# A helical minibinder against a FeoC domain protein

The target is an HTH-type transcriptional regulator containing a FeoC domain, from Paracoccaceae: MLMDIRAYVQDRGRASLSDIALHFRRDPEALRGMLAHWVAKGTLRHQIAAPSCAKSTGCGGCSCDASGFETYEFIAPAAEFGS

The starting design is a minibinder of 94 residues: SIEVNMELNRLISKFFDLMEEAEELIQNGKSLKDVKRVYYLIKELKKVAKRTKKIMDKHNVVAKIFIAEYKVMLEDIEEAEENVKELYKRVLNN

Backbone model:
């Protein structure tokens, strides 16, 4: 599972937490540990889109899905992706 | 408590470090030595999961994130046990 998650995000370049959860048919909370492992390794970057959504709606009316706010982007290791 | 959360997060991190090595060997293993290493790693993974469960039970941890992580540990161990059998068959057929 751990390698499958990396490969999925790598193949897409980036994926939201909700997309990953739907693909693997798992609770988003169950995926956070595996994704955090790759973030700590520097393989993924965790991004939160909510600041733009929250700012545009005045901080009180945003209806965005919380798991849809979180995306993970694949980061090539410097030694492997010098291109 | 902060100390409990830190220890649980440390155990989760250790689990995925061990699992990464196990999955690499399952995918790329070519010898009985690699199979033996995966069985050793599975034993270590079970120890980490057991320790995690103990801490969660002792402190009555009900946080969804830790319950979900423990469930992942059990599922990934079971998957690894199935996959090492496939690796073993593959190695024997070489």
């Amino acid at each position: 599972m751990l390698m499958d998650i990396r490969a999925y995000v790598q193949d897409r370049g980036r994926a939201s937490l909700s997309d990953i959860a739907l693909h693997f048919r798992r609770d988003p909370e169950a995926l956070r540990g595996m994704l955090a492992h790759w973030v700590a390794k520097g393989t993924l970057r965790h991004q939160i889109a909510a600041p733009s959504c929250a700012k545009s709606t005045g901080c009180g009316g945003c209806s965005c899905d919380a798991s849809g706010f979180e995306t993970y982007e694949f980061i090539a290791p410097a030694a492997e992706f010098g291109s | 408590s902060i100390e409990v959360n830190m220890e649980l997060n440390r155990l989760i991190s250790k689990f995925f470090d061990l699992m990464e090595e196990a999955e690499e060997l399952i995918q790329n293993g070519k010898s009985l030595k690699d199979v033996k290493r995966v069985y050793y790693l599975i034993k270590e993974l079970k120890k980490v999961a057991k320790r995690t469960k103990k801490i969660m039970d002792k402190h009555n941890v009900v946080a969804k994130i830790f319950i979900a992580e423990y469930k992942v540990m059990l599922e990934d161990i079971e998957e690894a046990e199935e996959n090492v059998k496939e690796l073993y068959k593959r190695v024997l057929n070489n």

The site comprises the target's N-terminus (Met1, Leu2 and Met3), its loop residue Arg26 and a helical stretch from Glu29 to Lys41. The binder faces it with helices 1 and 3. All structures and binding effects here are computed rather than measured, with a model's score for the interface deciding each outcome.

Each mutant is compared with the parent, meaning the best design so far. A mutation is carried forward only when the mutant becomes the new parent.

## Helix 1 and the target's His37 and N-terminus

Binder Glu20 forms a hydrogen bond with target His37, rests against Trp38 and makes a salt bridge with Lys41. What does E20N do?

Prediction: Computed binding goes down, and the model cannot place the mutant reliably on the target. Asparagine is shorter than glutamate and uncharged, so it probably lacks both the reach and the charge to engage this group of residues.

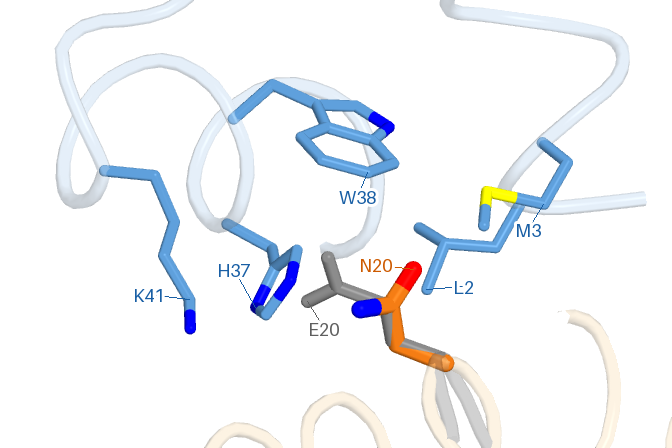
E20N overlaid on the parent's pose, with the old side chain gray, the new one orange, and target Leu2, Met3, His37, Trp38 and Lys41 blue. Here and below, any dashes link polar atoms that lie close in one sampled model; the discussion ignores those that don't recur across predictions.

Binder Met6, also in helix 1, has no consistent contact with the target. How does M6Q fare?

Prediction: The mutant is about level with the parent by the score. Gln6 finds no lasting partner either, which suggests that the polarity of this position matters little to the interface.

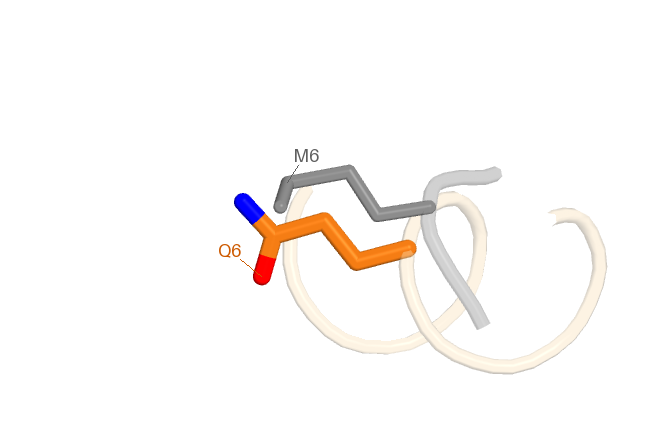
M6Q, with no target residue near enough to show.

Binder Glu23 makes hydrogen bonds to the backbone of target Met1, Leu2 and Met3, and lies against the latter two. What follows from E23W?

Prediction: The modelled interface deteriorates, and no dependable bound arrangement emerges. Tryptophan's side chain cannot accept hydrogen bonds as a carboxylate does, and its large, rigid rings may be hard to fit beside the target's N-terminus.

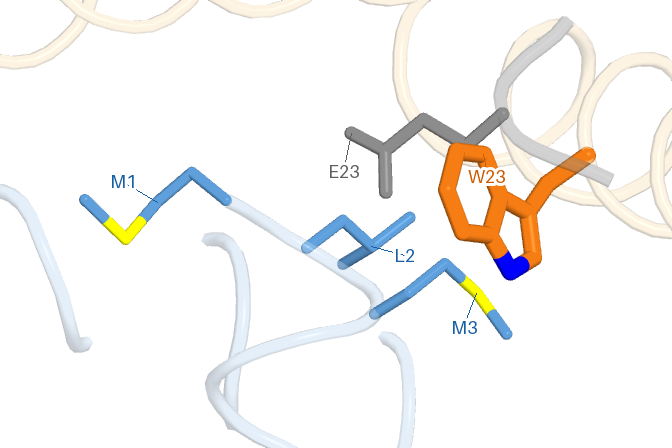
E23W beside target Met1, Leu2 and Met3.

## Helix 3 at the target's Gly33

Binder Glu69, in helix 3, has a hydrogen bond to the backbone of target Gly33. What happens when E69K reverses its charge?

Prediction: This mutant is expected to bind more weakly. Its position on the target is uncertain, so any explanation is tentative. Lysine may have the wrong geometry for the backbone contact, or it may be repelled by nearby target Arg32.

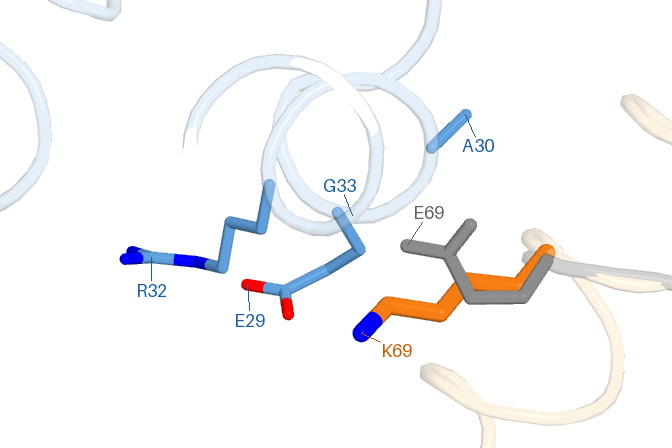
E69K overlaid on the parent's pose, with target Glu29, Ala30, Arg32 and Gly33.

## Around the target's N-terminus

E23L puts an aliphatic side chain where binder Glu23 bonds to the backbone of the target's first three residues. How does the interface respond?

Prediction: Computed binding is essentially unchanged. Leu23 gives up the hydrogen bonds but still sits against target Leu2 and Met3, so hydrophobic contact may compensate. Elsewhere, binder Glu20 gains packing with target His37, while binder Asp17 loses its salt bridge to target Lys41. The parent keeps Glu23.

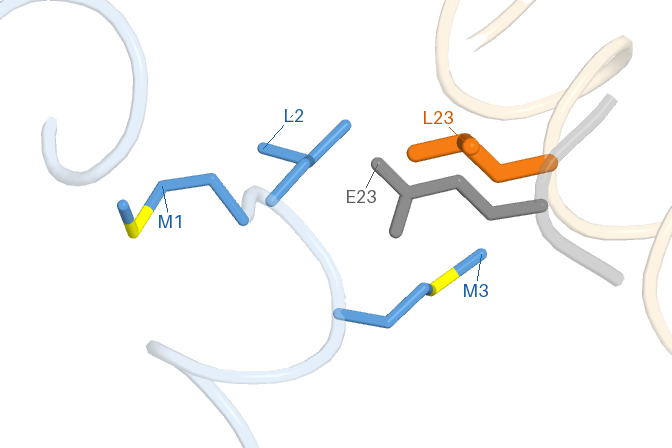
E23L with target Met1, Leu2 and Met3.

Binder Asp76, in helix 3, only grazes target Met1 and Met34. What is the effect of D76Q?

Prediction: The modelled interface improves, and this mutant becomes the parent. Gln76 makes only faint contact with target Met1 and Leu2. On helix 1, binder Asp17 trades its salt bridge with target Lys41 for a hydrogen bond to His37, and binder Glu20 now also leans on that histidine. Removing a charge near hydrophobic residues may help, though the light contacts of Gln76 do not explain the gain by themselves.

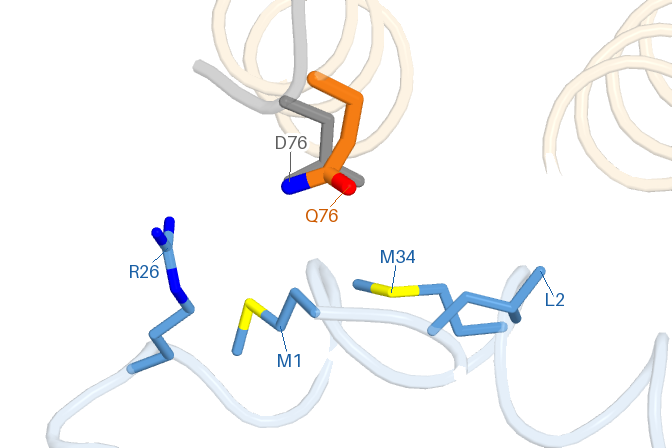
D76Q among target Met1, Leu2, Arg26 and Met34.

## The target's helical face and its edges

In the new parent, binder Glu20 lies against target His37 and Trp38, with a hydrogen bond to the histidine and a salt bridge to Lys41. What comes of E20R?

Prediction: Computed binding drops sharply, and the model finds no convincing way to seat the binder. Arginine brings a positive charge toward target Lys41, probably turning attraction into repulsion, and its extra length may crowd the site.

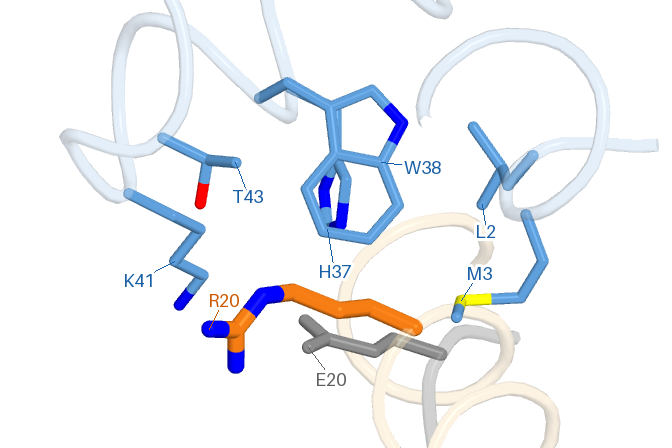
E20R with target Leu2, Met3, His37, Trp38, Lys41 and Thr43.

Binder Ile65, in helix 3, rests on target Arg32. How does I65D, which offers the arginine an acid, compare?

Prediction: The score hardly distinguishes it from the parent. Asp65 forms no salt bridge with the arginine and merely brushes target Glu29. The isoleucine's packing appears to contribute little, or its loss is offset in some way the contacts do not show.

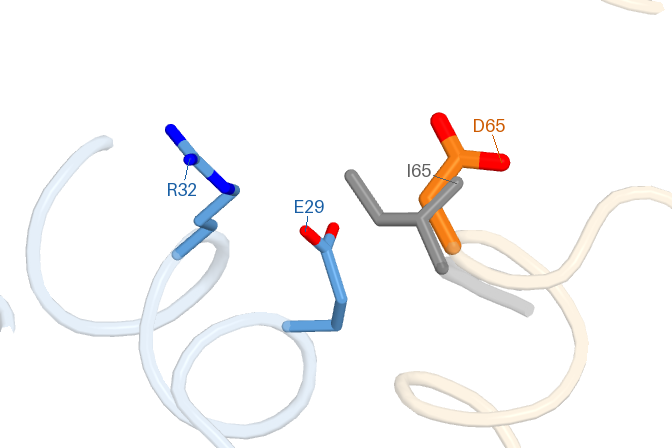
I65D near target Glu29 and Arg32.

Binder Val72, further along helix 3, sits against target Ala30. What does V72A change?

Prediction: The mutation is predicted to destabilize the complex. Ala72 still touches target Ala30, but with two fewer carbons it probably fills the space between the helices less well. The hydrogen bond from binder Asp17 to target His37 also disappears.

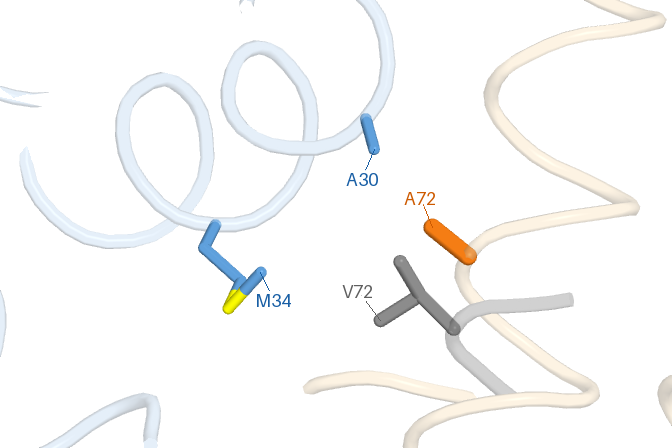
V72A opposite target Ala30 and Met34.

Binder Glu79, in helix 3, makes glancing contact with target Met1. Where does E79F leave the design?

Prediction: Computed binding stays about where it was. Phe79 has no persistent contact with the target, and binder Glu23 loses its hydrogen bond to the backbone of target Met3. The ring seems too peripheral to find a surface to cover.

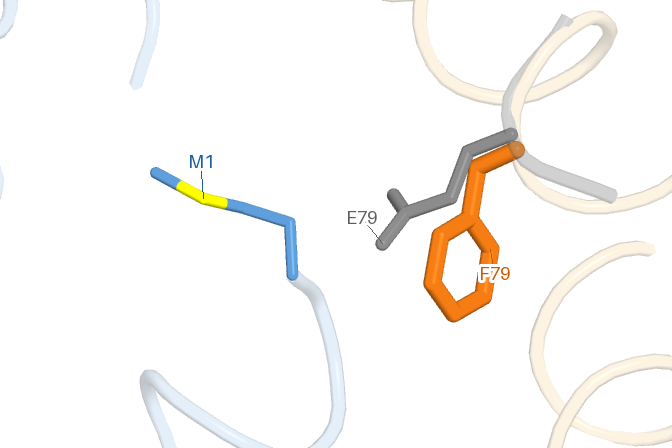
E79F and target Met1.

Binder Phe16, in helix 1, nestles among target Leu2, Gly33, Met34 and His37. What is the result of F16V?

Prediction: The mutant is far inferior by the score and has no well-defined placement. Valine is hydrophobic too, but probably too short to span this patch. Glycine leaves a shallow hollow on a helix, and a broad ring is well suited to covering the one expected at target Gly33.

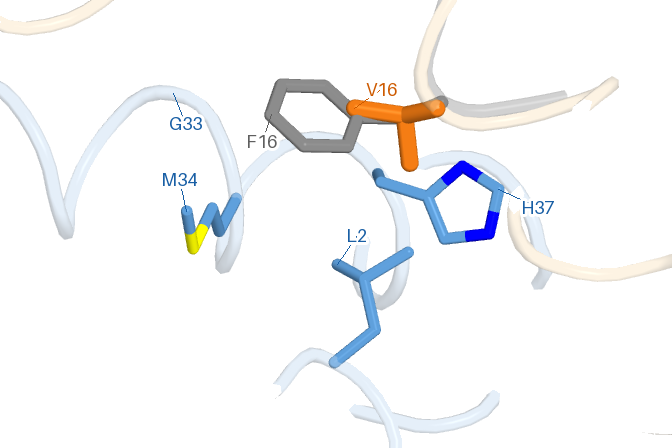
F16V with target Leu2, Gly33, Met34 and His37.

E20V places a small hydrophobic residue where binder Glu20 meets target His37, Trp38 and Lys41. How does it fare?

Prediction: Binding is expected to be much weaker, and the model no longer settles on a bound arrangement. Valine's side chain can make neither the hydrogen bond nor the salt bridge. Taken with asparagine and arginine, it suggests that this position needs glutamate's combination of length and acidity.

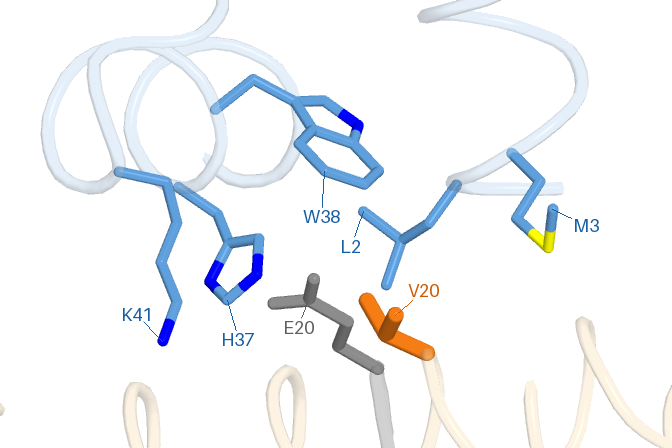
E20V facing target Leu2, Met3, His37, Trp38 and Lys41.

## Helix 3 along the target's Glu29 to Gly33

Binder Glu69 bonds to the backbone of target Gly33. What happens when E69Q keeps its shape and removes its charge?

Prediction: Computed binding goes up, and E69Q joins D76Q in the parent. Gln69 retains the bond to target Gly33 and adds one to the backbone of Glu29. An amide can donate as well as accept hydrogen bonds, which likely suits exposed backbone, and it may also relieve repulsion from target Glu29.

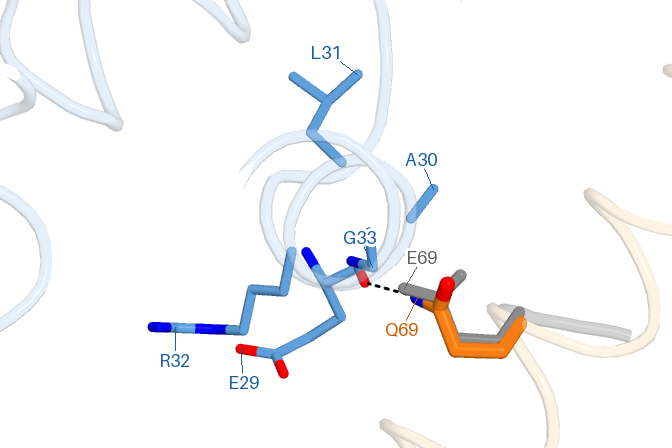
E69Q alongside target Glu29, Ala30, Leu31, Arg32 and Gly33.

In this parent, binder Ile65 touches both target Glu29 and Arg32. What does I65F do?

Prediction: The mutant is predicted to bind more tightly and takes over as the parent. Phe65 lies against target Arg32 alone. Aromatic rings can stack on arginine and attract its positive charge, which could explain a benefit that neither isoleucine nor aspartate provides.

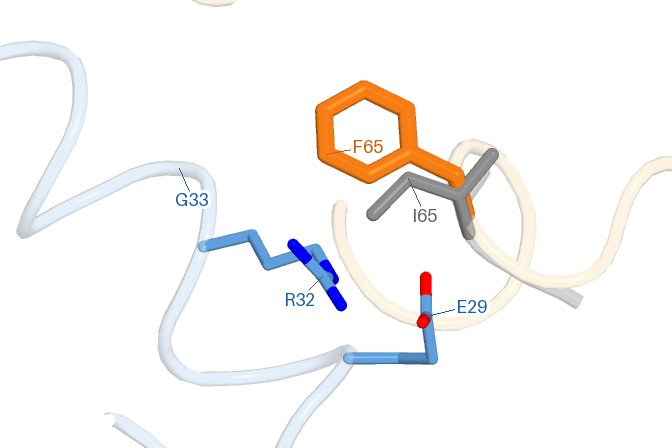
I65F with target Glu29, Arg32 and Gly33.

## The rim of the interface and beyond

Binder Gln76 now only skims target Met1. How does the shorter side chain of Q76S compare?

Prediction: The modelled interface is about as good as before, so Gln76 stays. Ser76 has no regular target contact. Binder Phe65 gains contact with target Gly33, binder Val72 with target Met34, and binder Glu79 forms a salt bridge with target Arg26, while binder Gln69 loses its bond to target Gly33. The tie hints that the earlier gain at position 76 owes more to removing aspartate than to adding glutamine.

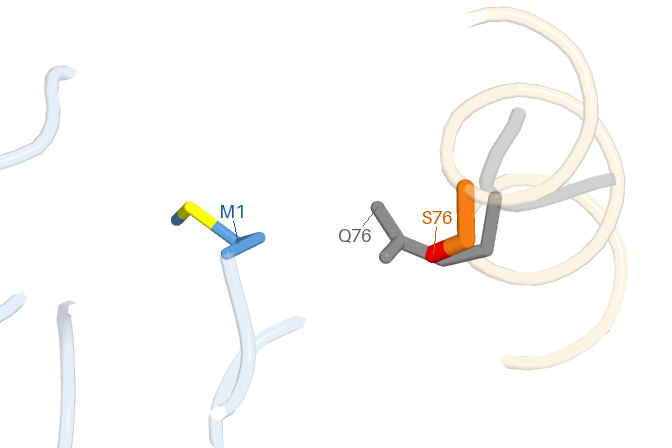
Q76S near target Met1.

Binder Val4, near the start of helix 1, makes no sustained contact with the target. What follows from V4T?

Prediction: There is no appreciable change in computed binding. Threonine is similar in shape and likewise stays out of the interface, so its hydroxyl presumably has nothing to offer the target.

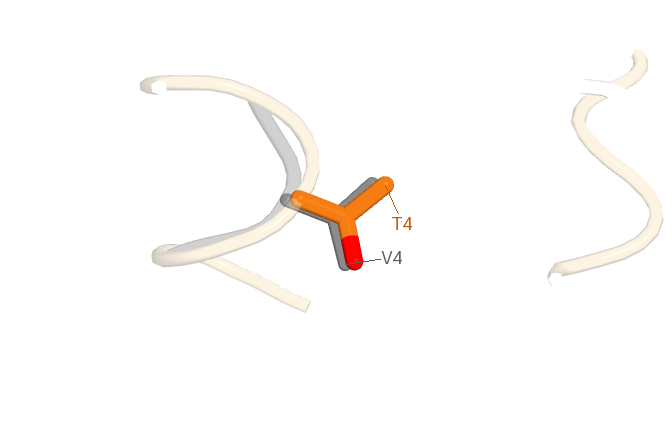
V4T, with no target residue within drawing range.

## Contacts with the target's backbone

Binder Glu23 still bonds to the backbone of target Met1, Leu2 and Met3 while touching the latter two. What is the effect of E23I?

Prediction: Mutant and parent are comparable by the score, and Glu23 is retained. Like leucine, Ile23 rests on target Leu2 and Met3 without the hydrogen bonds. Aliphatic packing again seems a fair exchange for the polar contacts.

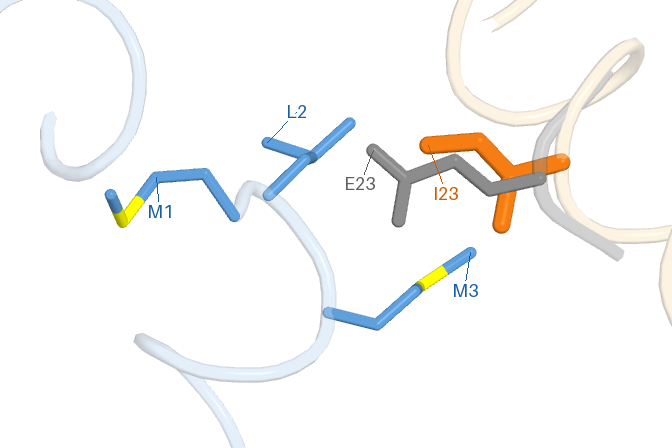
E23I next to target Met1, Leu2 and Met3.

E23F sets an aromatic ring where binder Glu23 holds that same N-terminal backbone. How does the complex respond?

Prediction: The modelled interface deteriorates. Phe23 touches only target Met3, having lost the contact with Leu2 as well as the hydrogen bonds. Since leucine and isoleucine are tolerated and tryptophan is not, the likely difficulty is aromatic bulk and shape.

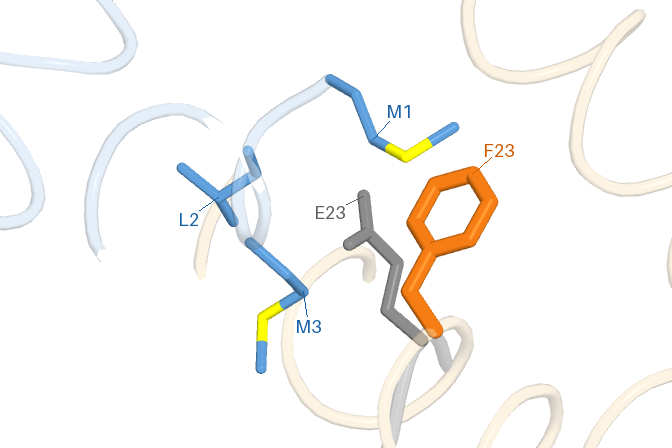
E23F with target Met1, Leu2 and Met3.

Binder Gln69 makes hydrogen bonds to the backbone of target Glu29 and Gly33. What comes of Q69Y?

Prediction: The mutation is predicted to destabilize the complex severely, leaving the binder's placement in doubt. Tyrosine is probably too bulky for such a close approach to the target helix, and unlikely to reproduce the amide's bonds.

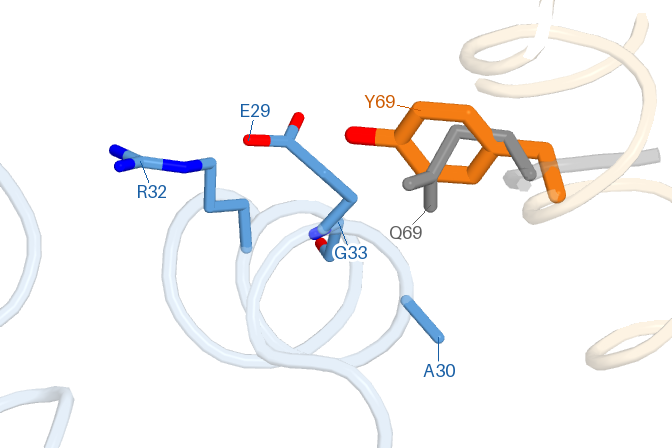
Q69Y beside target Glu29, Ala30, Arg32 and Gly33.

## The whole interface

The best design carries D76Q, E69Q and I65F, has a confidently modelled interface and is far superior to the start by the score: SIEVNMELNRLISKFFDLMEEAEELIQNGKSLKDVKRVYYLIKELKKVAKRTKKIMDKHNVVAKFFIAQYKVMLEQIEEAEENVKELYKRVLNN

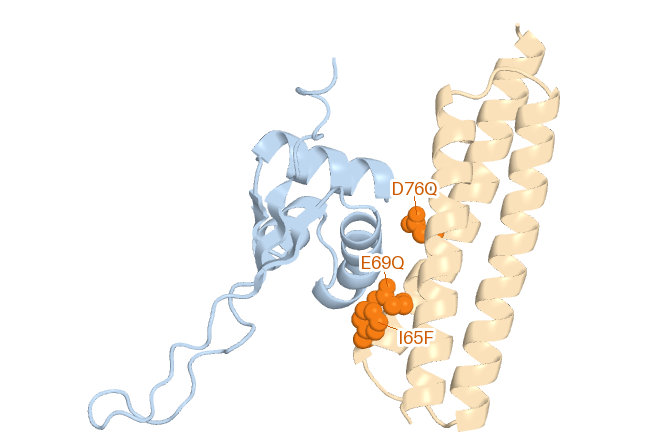
The final complex, with the target pale blue, the binder pale orange and the side chains that differ from the start as orange spheres.

What does this target want from a binder?

On helix 1, the predictions favor phenylalanine at position 16, covering target Leu2, Gly33, Met34 and His37, and glutamate at position 20, engaging target His37 and Trp38. The salt bridge to target Lys41 is absent from the final model, so charge pairing may be only part of that glutamate's value. Binder position 23 accepts either glutamate, bonded to the target's N-terminal backbone, or leucine or isoleucine.

On helix 3, they favor phenylalanine at 65 against target Arg32, glutamine at 69 for the backbone of target Glu29 and Gly33, valine over alanine at 72, and a neutral polar residue at 76. Binder Ala68 touches target Glu29 and binder Glu75 pairs with target Arg26, though neither is tested by mutation. The changes tried at binder positions 4, 6 and 79 make little difference.

The predictions argue against shrinking binder Phe16 or Val72, replacing Glu20, putting an aromatic ring at 23, or placing lysine or tyrosine at 69.